# Point mutations in a minibinder against a bacterial DUF306 protein

The binder covered a surface of strands and loops on its target, a bacterial DUF306 domain-containing protein. The loops presented prolines, methionines and a tryptophan, with charged side chains nearby. The binder, a 75-residue minibinder, met this surface mainly through helices 2 and 3.

Target sequence: MSKIDRRSALTFGLAAASAAMIEPAAAQTTGYKDTTPWPGVVVREYDGETPSLIPGFKTVSMRDIIMQPGSKTMGPPMMNAMVCHITEGELRLEQDEKTFTGKKNFVWTCNKDTKEQAFNDGNVVAIMRITDLKA

Starting binder sequence: SRRAERKVVRALEAVVEKAELEPSVQRAARYLLRAARALDGLNPDEIAFFKYDLDRMAKILGDYAFYDEIMRALQ

Nothing was measured in the laboratory: all structures and all effects of mutations were computed. Each variant carried one mutation in the parent sequence, meaning the best design up to that point.

## Contacts around target residues G75 to N80

Predicted binding was impaired by R56Y. In the parent sequence, R56 on helix 3 formed a salt bridge with target D132, hydrogen-bonded to target N80 and lay against target R63 despite their like charges. The variant could not be placed on the target with confidence. Tyrosine cannot supply the salt bridge, which may explain the loss.

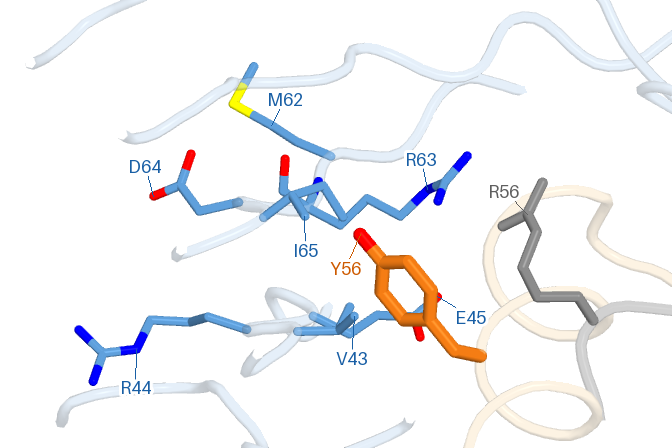
R56Y, laid onto the parent's pose, with the old side chain in gray, the new one in orange and target residues including V43, E45 and R63 in blue. Dashes in these pictures mark polar contacts in a single prediction; the discussion ignores those that don't recur across predictions.

For V25A, the predicted outcome was a loss of affinity. V25 on helix 2 had rested against target M79, and the variant gave no reliable binding mode. Alanine was probably too short to maintain this hydrophobic contact.

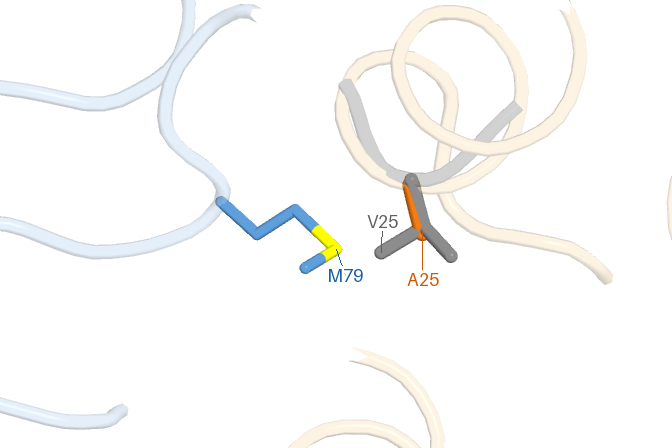
V25A beside target M79.

The Y31Q variant's engagement with the target was predicted to fade sharply. Y31 on helix 2 had lain along target G75, P76 and P77 and hydrogen-bonded to the G75 backbone. The variant's placement was uncertain. Glutamine can form hydrogen bonds, but it lacks the aromatic face that presumably suited these proline rings.

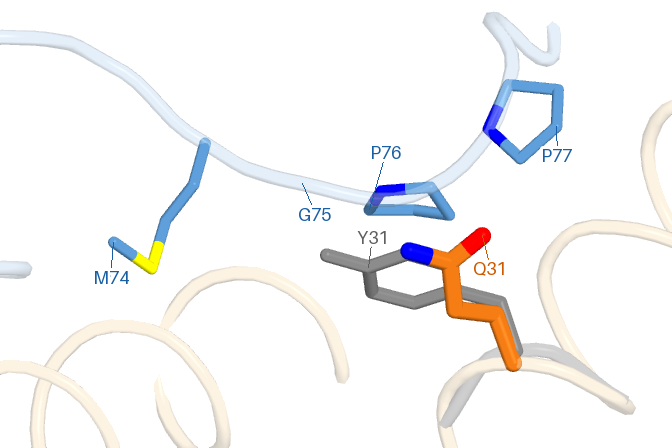
Y31Q, laid onto the parent's pose, with target G75, P76 and P77.

Under D53P, computed affinity went down steeply. D53 on helix 3 had contacted target P76, and no dependable complex emerged for the variant. Proline lacks the backbone amide hydrogen used in helical bonding, so it may have distorted a helix that carried much of the interface.

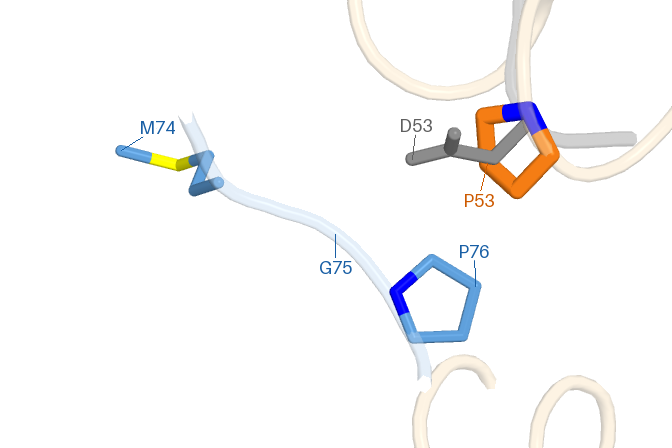
D53P, laid onto the parent's pose, with target M74, G75 and P76.

Y31D was predicted to make the binder a much looser partner. It removed the ring that covered target G75 to P77 and left the binding mode unresolved. A short, charged side chain is probably a poor match for this largely nonpolar loop.

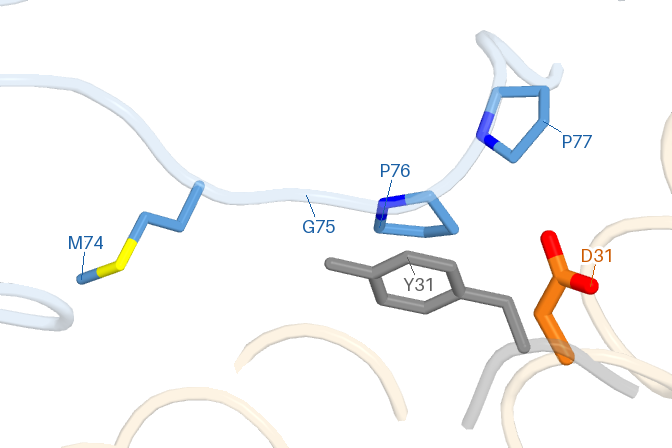
Y31D beside target M74 to P77.

## Contacts with charged target residues

Modelled binding was impaired by K59H. K59 on helix 3 had formed a salt bridge with target E45, although it also lay near the like-charged target K134. The variant could not be positioned reliably. Histidine, shorter and mostly neutral, would be unlikely to preserve the ion pair.

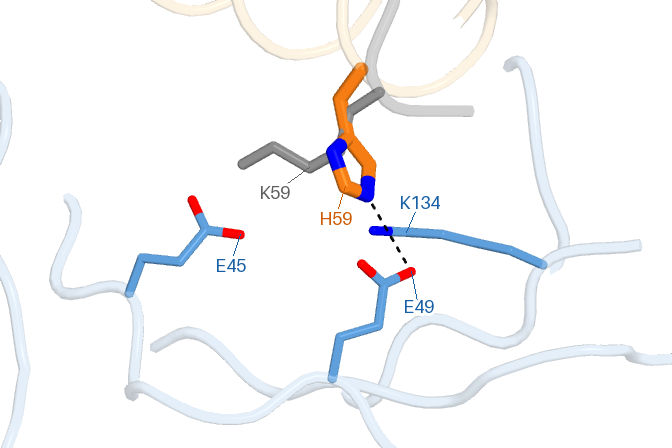
K59H with target E45, E49 and K134.

For S24T, the prediction was a large loss of affinity. S24 on helix 2 had sat against target K112, and the variant had no well-defined binding mode. Threonine's extra methyl group may have crowded the site or strained the helix, but the original contact does not account for so large an effect.

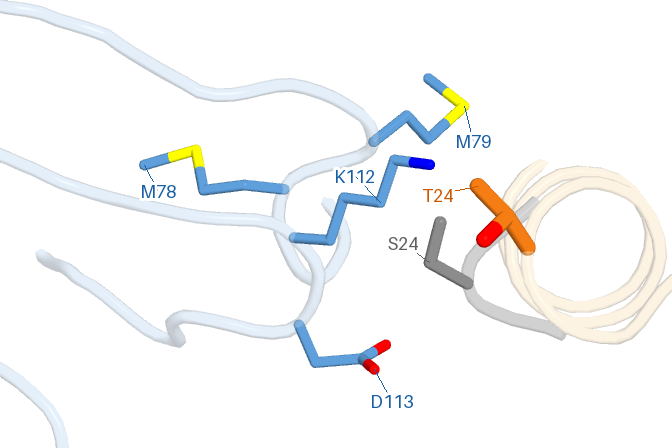
S24T, laid onto the parent's pose, with target M78, M79, K112 and D113.

The R56D variant's predicted engagement weakened greatly, and its position on the target was uncertain. Aspartate put a negative charge where arginine had paired with target D132, and it was probably too short to reach target N80. Together with R56Y, this suggested that arginine's polar contacts outweighed any repulsion from target R63.

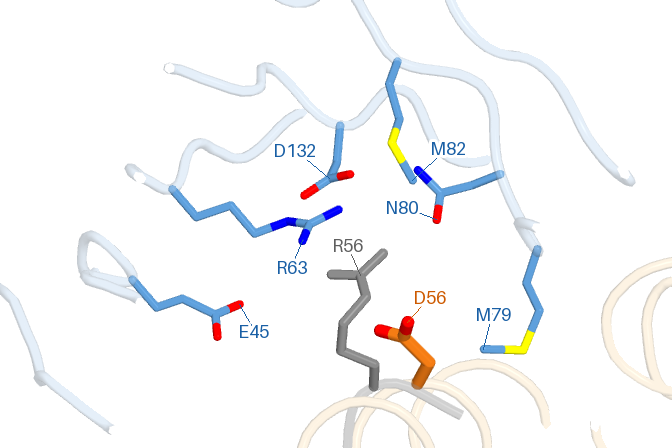
R56D, laid onto the parent's pose, with target residues including R63, N80 and D132.

## Helix 3 and the target's proline-containing loops

Under D53F, predicted affinity went up markedly. Whereas the aspartate had contacted only target P76, phenylalanine packed against target W38, G75 and P76, spanning two loops. The ring probably filled a hydrophobic space ill suited to a carboxylate. Elsewhere, binder F49 gained contact with target G75, binder Y31 lost its hydrogen bond to that residue, and binder D45 lost contact with target W38. D53F was carried forward in the parent sequence.

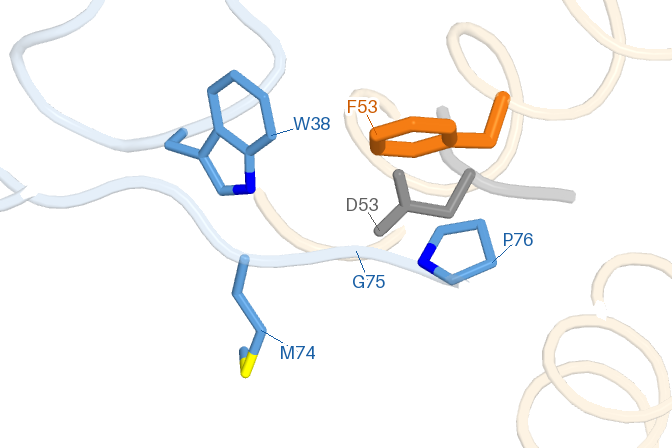
D53F with target W38, M74, G75 and P76.

Adding D45I was predicted to make the binder a looser partner. D45 on helix 3 only grazed target P37 in the parent sequence, whereas isoleucine lay against target W38 and P39, and binder F49 gained contact with target P37. These added contacts did not explain the loss.

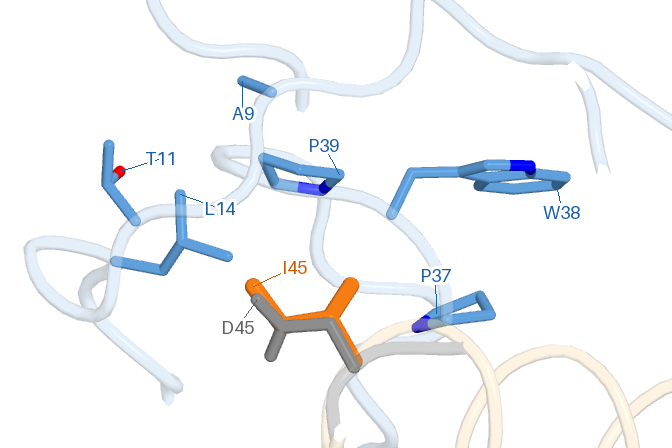
D45I, with the parent laid onto the variant's pose and target residues including P37, W38 and P39.

Computed binding was severely impaired by Y31T, and no trustworthy placement was obtained. In this parent sequence, Y31 rested on target G75 and P76 without its earlier hydrogen bond. The loss therefore pointed to packing by the ring, which the small threonine could hardly reproduce.

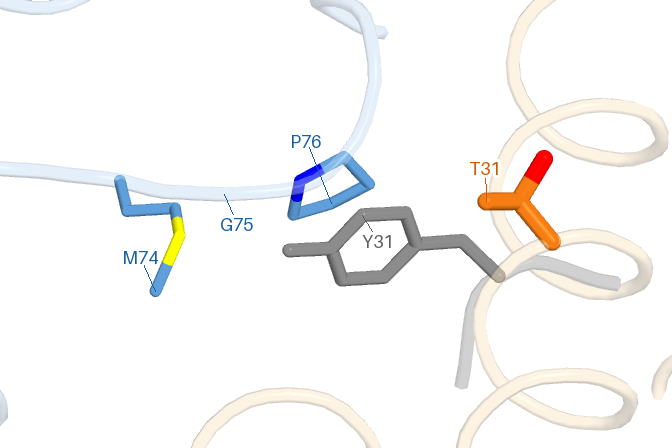
Y31T, laid onto the parent's pose, with target M74, G75 and P76.

For K51D, the predicted outcome was a large loss of affinity. K51 on helix 3 had made no persistent contact with the target, and the variant's binding mode was unresolved, so the contacts offered no explanation. The charge reversal may have unsettled the helix by placing an acid one turn from binder D55.

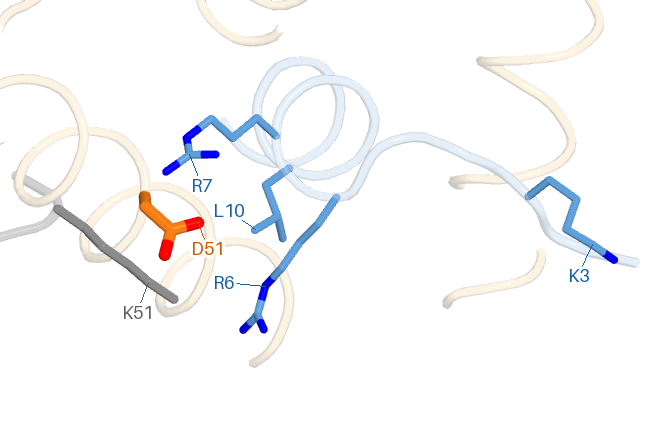
K51D with target K3, R6, R7 and L10.

The D45N variant's engagement with the target was predicted to strengthen. Like the aspartate, asparagine only brushed target P37. Elsewhere, binder E22 regained a salt bridge with target K112 seen in the starting design, and binder F49 lost contact with target G75. Charge removal alone seemed an insufficient explanation, because D45I also removed the charge. A neutral but polar side chain may suit this peripheral site. D45N joined D53F in the parent sequence.

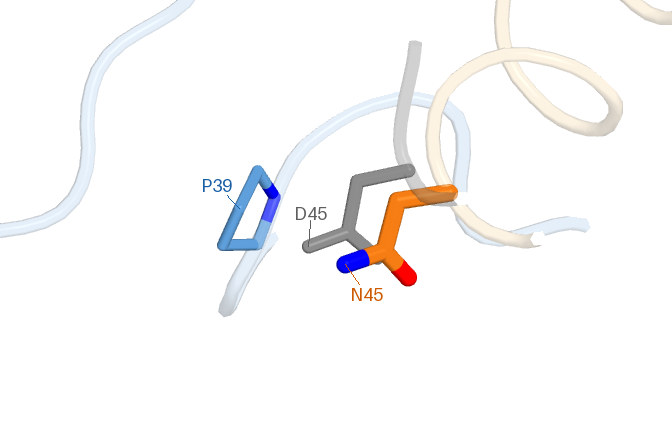
D45N beside target P39.

## The target loop around P76 and M79

Under Y31D, now made alongside D45N and D53F, computed affinity again fell steeply. The tyrosine had covered target G75, P76 and P77, and without it the complex could not be modelled confidently. Binder F53 apparently could not compensate, although it touched the same loop.

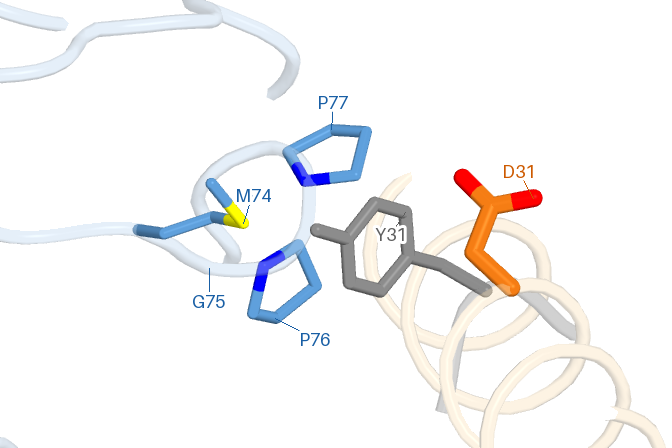
Y31D, laid onto the parent's pose, with target M74 to P77.

With Y31E, the binder was expected to be a far looser partner. The same contacts with target G75 to P77 were at stake, and the variant had no clear binding mode. Glutamate's greater length brought no rescue, consistent with a need for the ring.

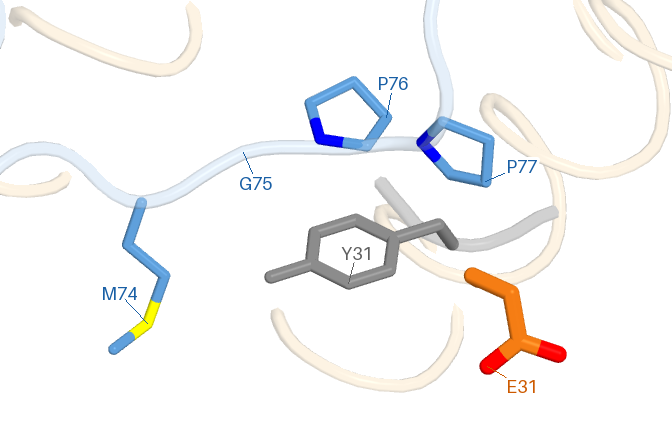
Y31E, laid onto the parent's pose, with target M74 to P77.

Predicted binding was impaired by I60N. I60 on helix 3 had packed against target M79, and asparagine kept that contact. The difference probably lay in its chemistry, since a polar amide is a poorer neighbour for methionine than a branched hydrocarbon.

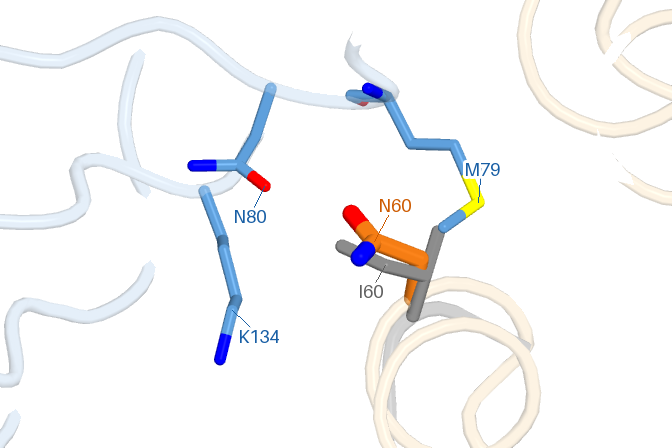
I60N with target M79, N80 and K134.

## The interface as a whole

The best design carried D45N and D53F. Its interface was modelled with confidence, and its predicted binding was far better than that of the starting design.

Final binder sequence: SRRAERKVVRALEAVVEKAELEPSVQRAARYLLRAARALDGLNPNEIAFFKYFLDRMAKILGDYAFYDEIMRALQ

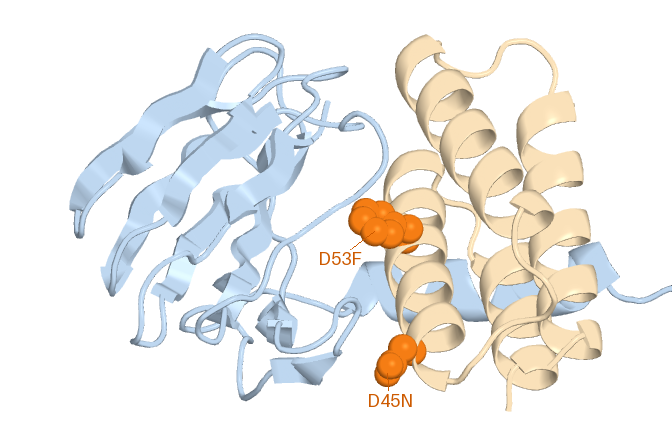
The final complex, with the target in pale blue, the binder in pale orange and the side chains changed by D45N and D53F as orange spheres.

The predictions favored aromatic side chains around target P76: binder Y31 along target G75 to P77, and binder F53 between that loop and target W38. They also favored branched hydrophobic residues, binder V25 and I60, against target M79. Long basic side chains were preferred at binder R56 and K59, which paired with target D132 and E45, respectively. At the margins, the preferred residues were serine at binder position 24, beside target K112, and asparagine at position 45.

The predictions argued against nonaromatic polar or acidic replacements for binder Y31, smaller or polar side chains facing target M79, and loss of either salt bridge on helix 3. They also disfavored proline at binder position 53, threonine at 24, isoleucine at 45 despite its added packing, and aspartate at 51, even though the lysine there made no lasting contact with the target.